# Designing a minibinder against RecX

The target was the regulatory protein RecX from Actinomycetes, possibly a single domain of it.

Target sequence: MRARSRAELAQAMAKKAVPGAIIEAVLDRFEEAGLVDDAQFAGLWVEGQQRRMKSTRALKQELRLKGVDAEVVDEALAETADDADYQAASALARKKVRTMSALEPHVRYRRLAGALARRGFAPGLCHRVVSEVTEGVDDEGDRERP

Starting binder sequence: SNEALRARVQRLKDDLFSEIAALVRRLEEAAAANGGKDIEQIRRNARDLFRFLDREIAEQVAIKSQIP

Co-folded model of the target and the binder:
Amino acid sequence: MRARSRAELAQAMAKKAVPGAIIEAVLDRFEEAGLVDDAQFAGLWVEGQQRRMKSTRALKQELRLKGVDAEVVDEALAETADDADYQAASALARKKVRTMSALEPHVRYRRLAGALARRGFAPGLCHRVVSEVTEGVDDEGDRERP
Amino acid sequence: SNEALRARVQRLKDDLFSEIAALVRRLEEAAAANGGKDIEQIRRNARDLFRFLDREIAEQVAIKSQIP
Repeated sequence: MRARSRAELAQAMAKKAVPGAIIEAVLDRFEEAGLVDDAQFAGLWVEGQQRRMKSTRALKQELRLKGVDAEVVDEALAETADDADYQAASALARKKVRTMSALEPHVRYRRLAGALARRGFAPGLCHRVVSEVTEGVDDEGDRERP
Repeated sequence: SNEALRARVQRLKDDLFSEIAALVRRLEEAAAANGGKDIEQIRRNARDLFRFLDREIAEQVAIKSQIP
């Protein structure tokens, strides 16, 4: 059970053939009572998805698909750290590389880069992070910055 | 507070369900004047809507009660 955006609730009612005027009346009352709040929804979504190592671009697209206005999405994402994408991509790559020790190095490289790209990380960041994680002889162990 | 939330939710229920019931009655009256074949569907849709709203309100209250 999770919070829903105004648009998600509207869609649920529309699937039940509820007339649009009734949908809007219900949602206006839900907002008045504090039961629906897209700014709060966006903040909760970002917090919940940070543990899933998603890029800020992916989070923005998800929230926009859920019908949250662009300004509200941008405000929710403004609270993320400047290096949030690097930290998320690095954590994902470190987690996935543990299961790839048997792969040929160029296959491992492509699979890691693909996994990061599917999470919405920029191509340059993907290659930088994968290079850092797949340098098996780099005993620095330091994952802070390239 | 949770007391303030419960008061807002009760006001929501009183006002909204009364508004929807009035709209459903008008739809029933129009259907009756037009042969009456749609009345059972209108009633079924209304029951489904009220059930959905009761469930959704309870879920949103539970979520909101967990936020500091």

All structures and binding effects described here were computed, not measured.

## The flanks of the binder's helices

Trial 1 combined Q60→Y and I67→S in the binder. Q60, in helix 2, lay against target L35, and the loop residue I67 against target Q40. The predicted effect on binding was strongly unfavorable. No reliable pose emerged, so crowding by tyrosine and the loss of a hydrophobic side chain at 67 both remained possible causes.

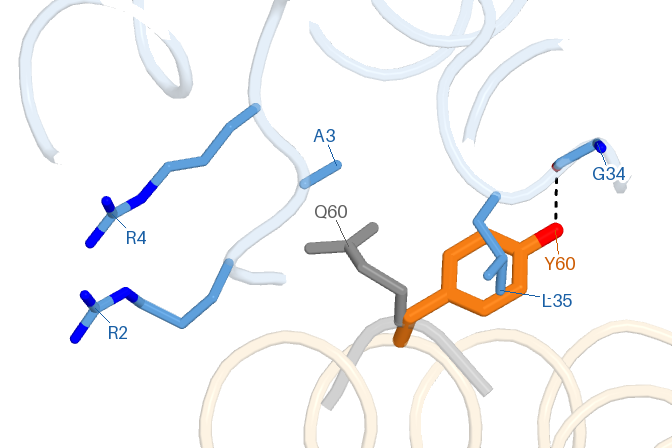
Q60→Y near target R2, G34 and L35, with the old side chain gray, the new one orange and target residues blue. The close-ups each come from a single predicted structure, whose polar contacts are dashed; the discussion ignores those that don't recur across predictions.

Trial 2 paired R8→L with L49→I. R8, in helix 1, rested on target A33 and hydrogen-bonded to its backbone, while L49, in helix 2, touched target V18. Predicted binding was weaker than that of the parent sequence, the best design so far. L8 still touched A33 but could not form the hydrogen bond, and I49 switched to target I22. Binder V9 and E56 also lost contacts, suggesting a generally looser fit.

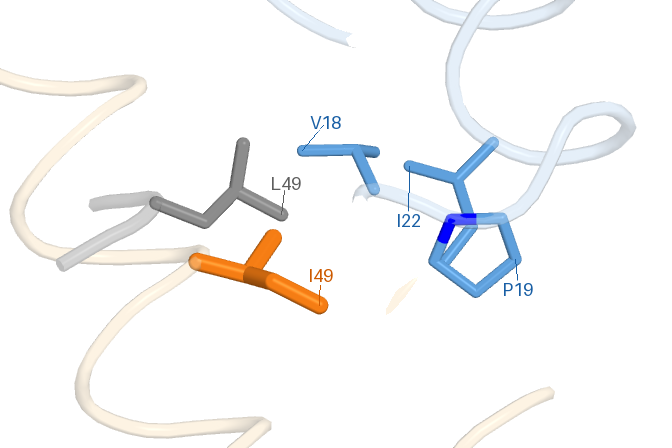
L49→I beside target V18, P19 and I22.

Trial 3 made D15→K and A62→T, where the old residues only grazed target R29 and M1, respectively. The prediction for binding was about flat. Neither new residue kept a steady contact, and binder R8 and V9 lost some packing. Both mutated sites had probably contributed little.

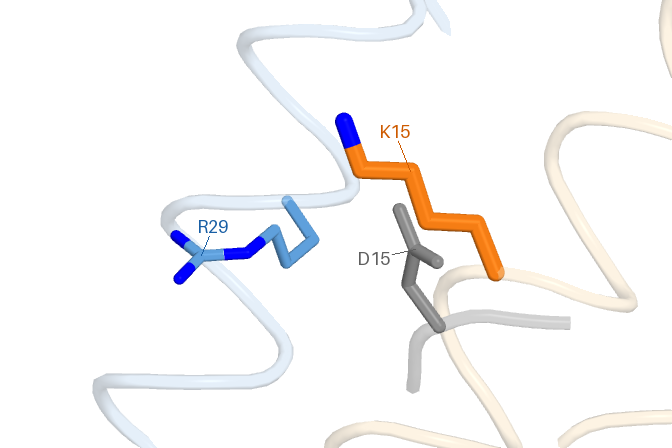
D15→K near target R29.

Trial 4 joined R8→V to K64→L. R8 hydrogen-bonded to target A33, while K64, in helix 2, hydrogen-bonded to target Q40 and the G34 backbone and lay against L35. Interaction was predicted to be disfavored. V8 made no steady contact, and L64 retained only L35. Hydrocarbon side chains cannot donate hydrogen bonds, which likely explained the cost.

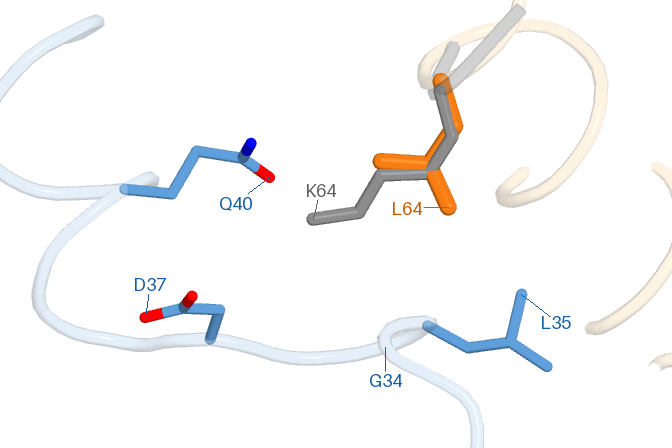
K64→L among target G34, L35 and Q40.

## The central face of the helical pair

Trial 5 introduced E56→H and I57→R in helix 2. E56 touched target L9, and I57 sat against target F30 and L35. The computed effect on binding was very unfavorable. The complex could not be modelled with confidence. Pushing a charge into that hydrophobic patch was a plausible cause, although H56 may also have contributed.

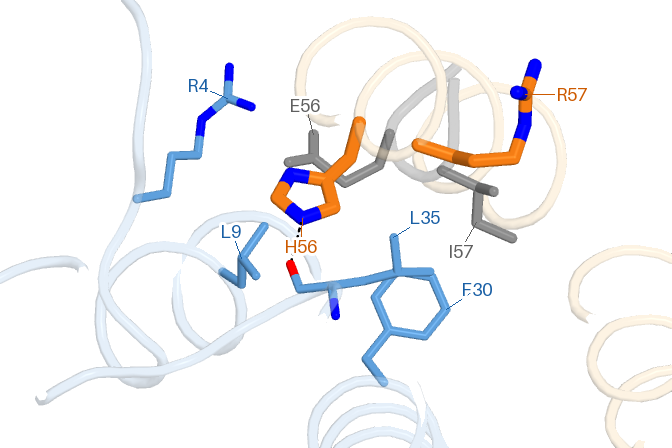
E56→H and I57→R near target R4, L9, F30 and L35.

Trial 6 combined L49→G and E56→D, replacing the residues that met target V18 and L9. This variant's predicted binding was far weaker than the parent's. Again there was no dependable pose. Glycine removes the side chain and tends to destabilize helices, while aspartate shortens the reach of glutamate, so either could have mattered.

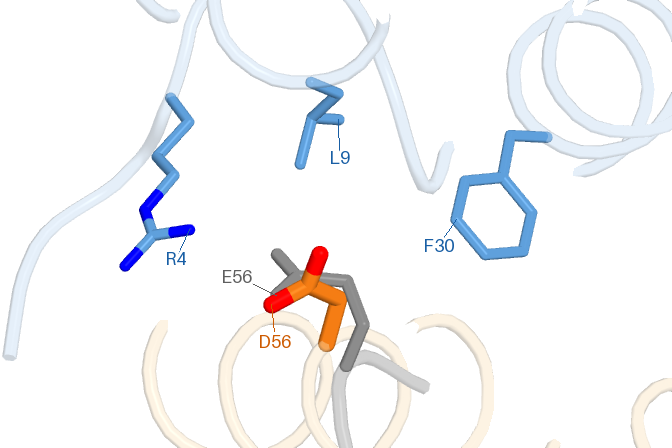
E56→D near target R4, L9 and F30.

Trial 7 made L16→Y and E19→D in helix 1. L16 contacted target V26 and R29, and E19 formed a salt bridge with R29. Modelled binding went down. D19 preserved the bridge, but Y16 lost V26, hinting that an aromatic ring fitted poorly there.

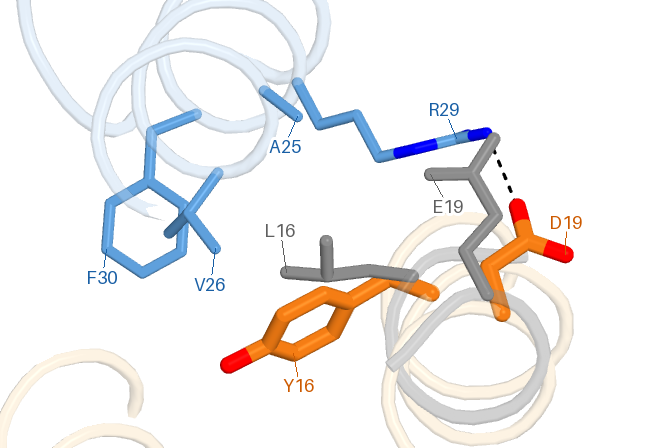
L16→Y and E19→D facing target V26, R29 and F30.

Trial 8 paired L12→R with F52→D. L12 nestled among target R29, F30, A33 and L35, while F52 covered target A12, M13 and K16. Interaction was expected to suffer. R12 kept only A33, D52 traded its packing for a salt bridge with K16, and binder R8 lost its hold on A33. The new charge pair apparently could not repay the lost hydrophobic contact.

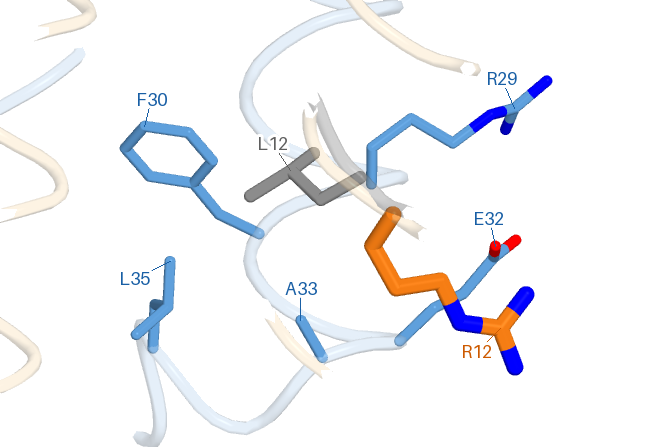
L12→R among target R29, F30, A33 and L35.

Trial 9 combined L16→W and I20→V, whose old side chains met target V26 and R29, and target I22, respectively. The predicted effect was strongly unfavorable. No trustworthy pose was found. Together with Y16, this suggested limited room for large rings at 16, though the shorter V20 could have shared the blame.

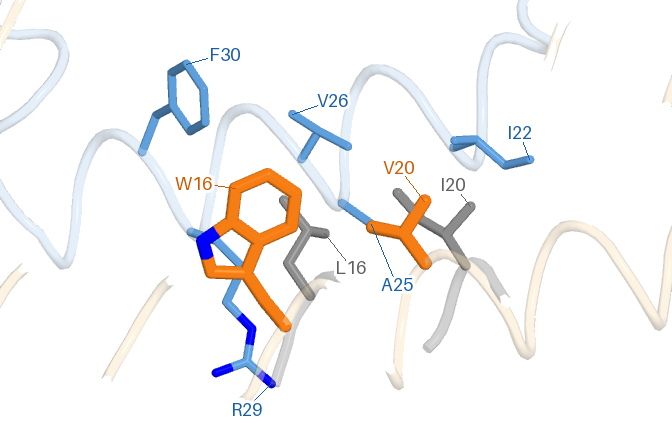
L16→W and I20→V near target I22, V26 and R29.

Trial 10 made L12→Q and E59→P. L12 occupied the patch around target F30, and E59, in helix 2, touched target M1. Computed binding was weaker than the parent's. The pose shifted: Q12 barely reached target A33, P59 met target M1 and R2, and binder F17 and I20 moved onto target F30 as R8 and V9 disengaged. A polar residue at 12 or a helix-disrupting proline could have prompted the move.

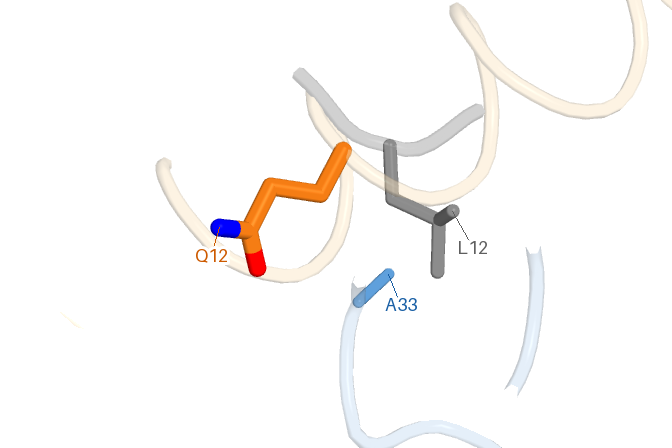
L12→Q near target A33, with the old binder overlaid on the new pose.

## The rim and the target's first helix

Trial 11 paired D15→E with I67→L. D15 only brushed target R29, and I67 lay against target Q40. Predicted binding went up. E15 packed against R29 and formed a salt bridge, while L67 stayed on Q40. Glutamate's extra methylene probably brought the charge within reach, although the mutations were not tested separately. Both entered the parent sequence.

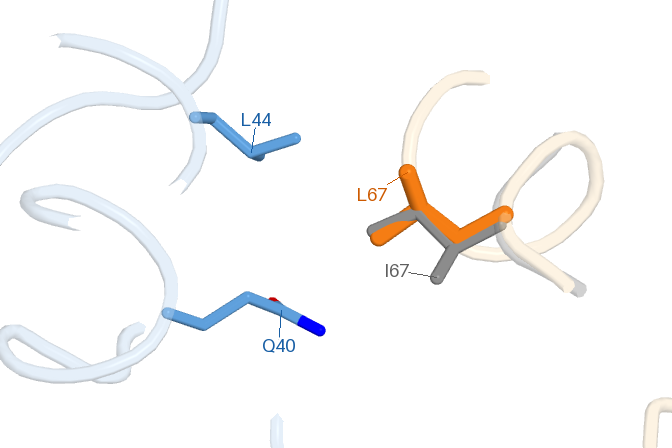
I67→L beside target Q40 and L44.

Trial 12 combined L5→F and F52→W. L5, in helix 1, skimmed target A33 and L35, while F52 covered target A12, M13 and K16. Interaction was predicted to be favored. F5 remained marginal, but W52 reached target L9 as well. The broader ring plausibly covered more of this helix, offsetting packing lost by binder Q60 and K64. Both mutations were carried forward.

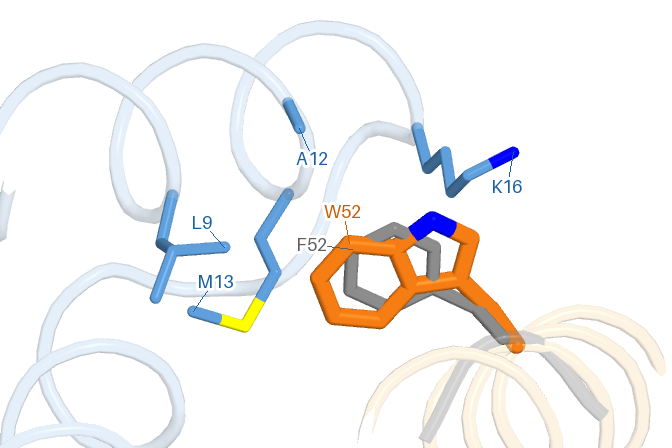
F52→W against target L9, A12, M13 and K16.

Trial 13 made E59→F and I63→T in helix 2. Both old residues touched target M1, and I63 also met R2. The modelled effect on binding was unfavorable. F59 and T63 kept M1, but T63 lost R2. The smaller, more polar threonine may have covered the target's N-terminus less well, and added packing by binder E56 and Q60 did not compensate.

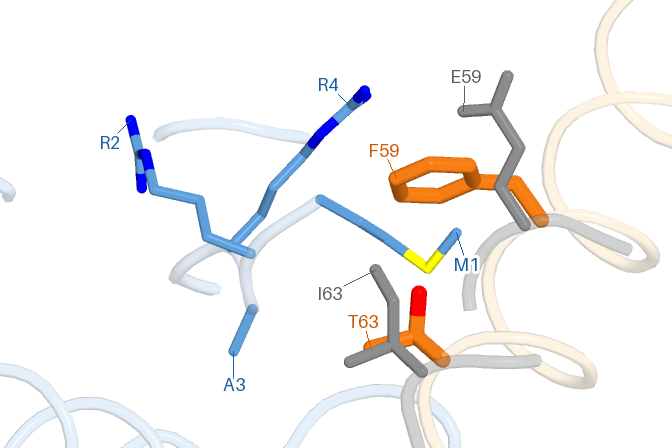
I63→T and E59→F beside target M1, R2, A3 and R4.

## Around target F30 and I22

Trial 14 paired L12→M with L23→R in helix 1. In the current parent, L12 touched target R29, E32 and A33, and L23 touched target I22. Predicted binding was stronger than the parent's. M12 exchanged E32 for F30, while R23 kept I22. Methionine, flexible and still hydrophobic, may have settled into the patch in a way that arginine and glutamine had not. Both mutations were kept.

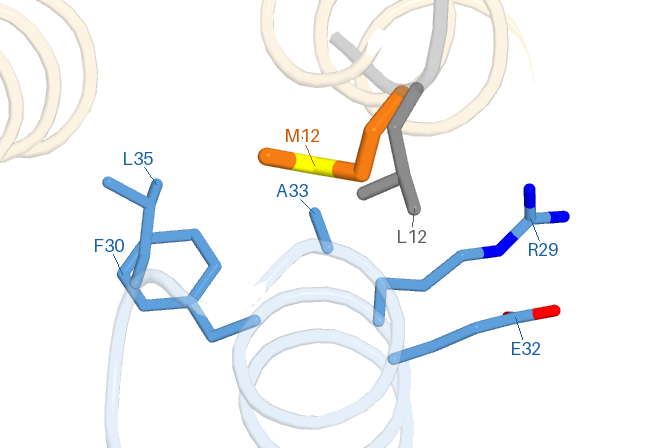
L12→M among target R29, F30, E32 and A33.

Trial 15 made R23→W and E59→V, at residues touching target I22 and M1, respectively. Computed binding was about flat. W23 added target P19, V59 kept M1, and binder L49 lost target M13. Both sites seemed fairly tolerant, but the parent was retained.

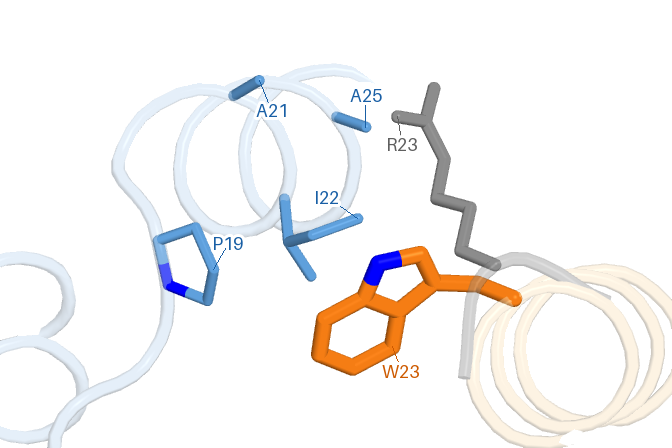
R23→W near target P19 and I22.

Trial 16 combined V9→Y and L49→Y. V9 rested on target L35, and L49 on target M13 and V18. Interaction was predicted to be disfavored. Y9 added target A33, and Y49 gave up M13 while gaining target P19 and I22. Other contacts appeared, but binder R8, R23 and W52 each lost packing, so the bulkier rings may have displaced their neighbors.

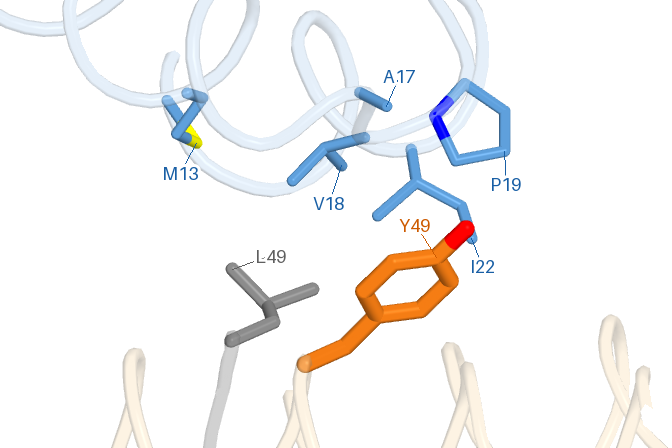
L49→Y among target M13, V18, P19 and I22.

## Contacts with target K16, L44 and R29

Trial 17 paired W52→D with L67→I. W52 spanned target L9, A12, M13 and K16, and L67 now lay against target L44. The expected effect on binding was unfavorable. D52 retained only a salt bridge to K16, I67 moved to target Q40, and binder L49, L53 and Q60 lost contacts. As in trial 8, a charge pair seemed a poor substitute for an aromatic surface.

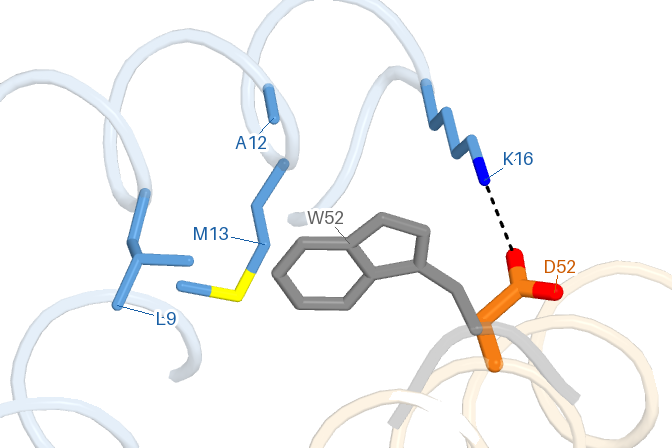
W52→D facing target L9, A12, M13 and K16.

Trial 18 made E15→V and L16→A. E15 formed a salt bridge with target R29, and L16 contacted target V26, R29 and F30. Predicted binding was on par with the parent's, and the parent was retained. Both new residues barely reached R29, while binder I20 picked up V26. The contacts did not fully explain this tolerance, which cautioned against crediting trial 11 to the salt bridge alone.

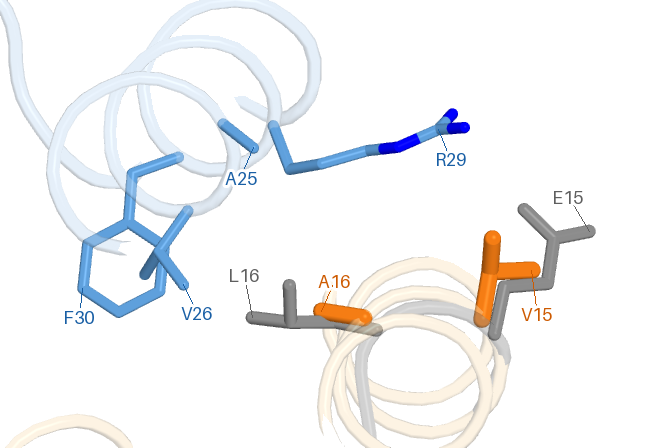
L16→A and E15→V near target V26, R29 and F30.

## What RecX wants from a binder

The best design came from trial 14 and carried L5→F, L12→M, D15→E, L23→R, F52→W and I67→L. Its interface was modelled with confidence, and its predicted binding was far better than that of the starting design.

Final binder sequence: SNEAFRARVQRMKDELFSEIAARVRRLEEAAAANGGKDIEQIRRNARDLFRWLDREIAEQVAIKSQLP

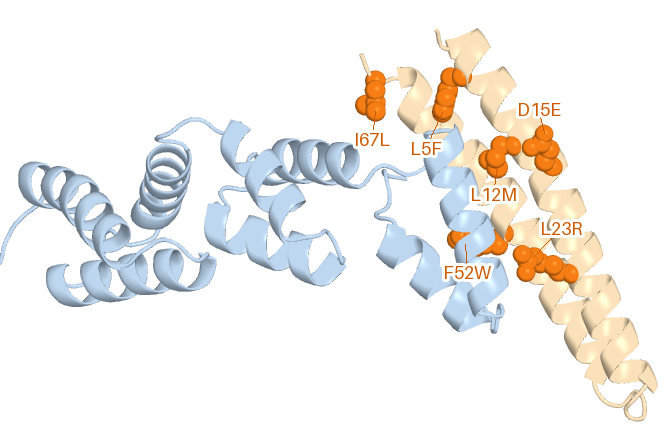
The final complex, with the target pale blue, the binder pale orange and the side chains that differ from the start as orange spheres.

Because mutations always came in pairs, preferences at single positions remained inferences. The predictions favored a hydrophobic center: binder M12, L53 and I57 around target F30, a broad aromatic at 52 across target L9, A12, M13 and K16, and leucine at 49 against target M13 and V18. At the edges, they favored hydrogen-bond donors at binder 8 and 64 for target A33 and Q40, isoleucine at 63 by the target's N-terminus, and leucine at 67 near target L44. Glutamates at binder 15 and 19 paired with target R29, although the one at 15 appeared dispensable.

The predictions argued against charged or polar replacements at binder 12, 52 and 57, large rings at 9, 16 and 49, replacing E56, and glycine or proline within helix 2.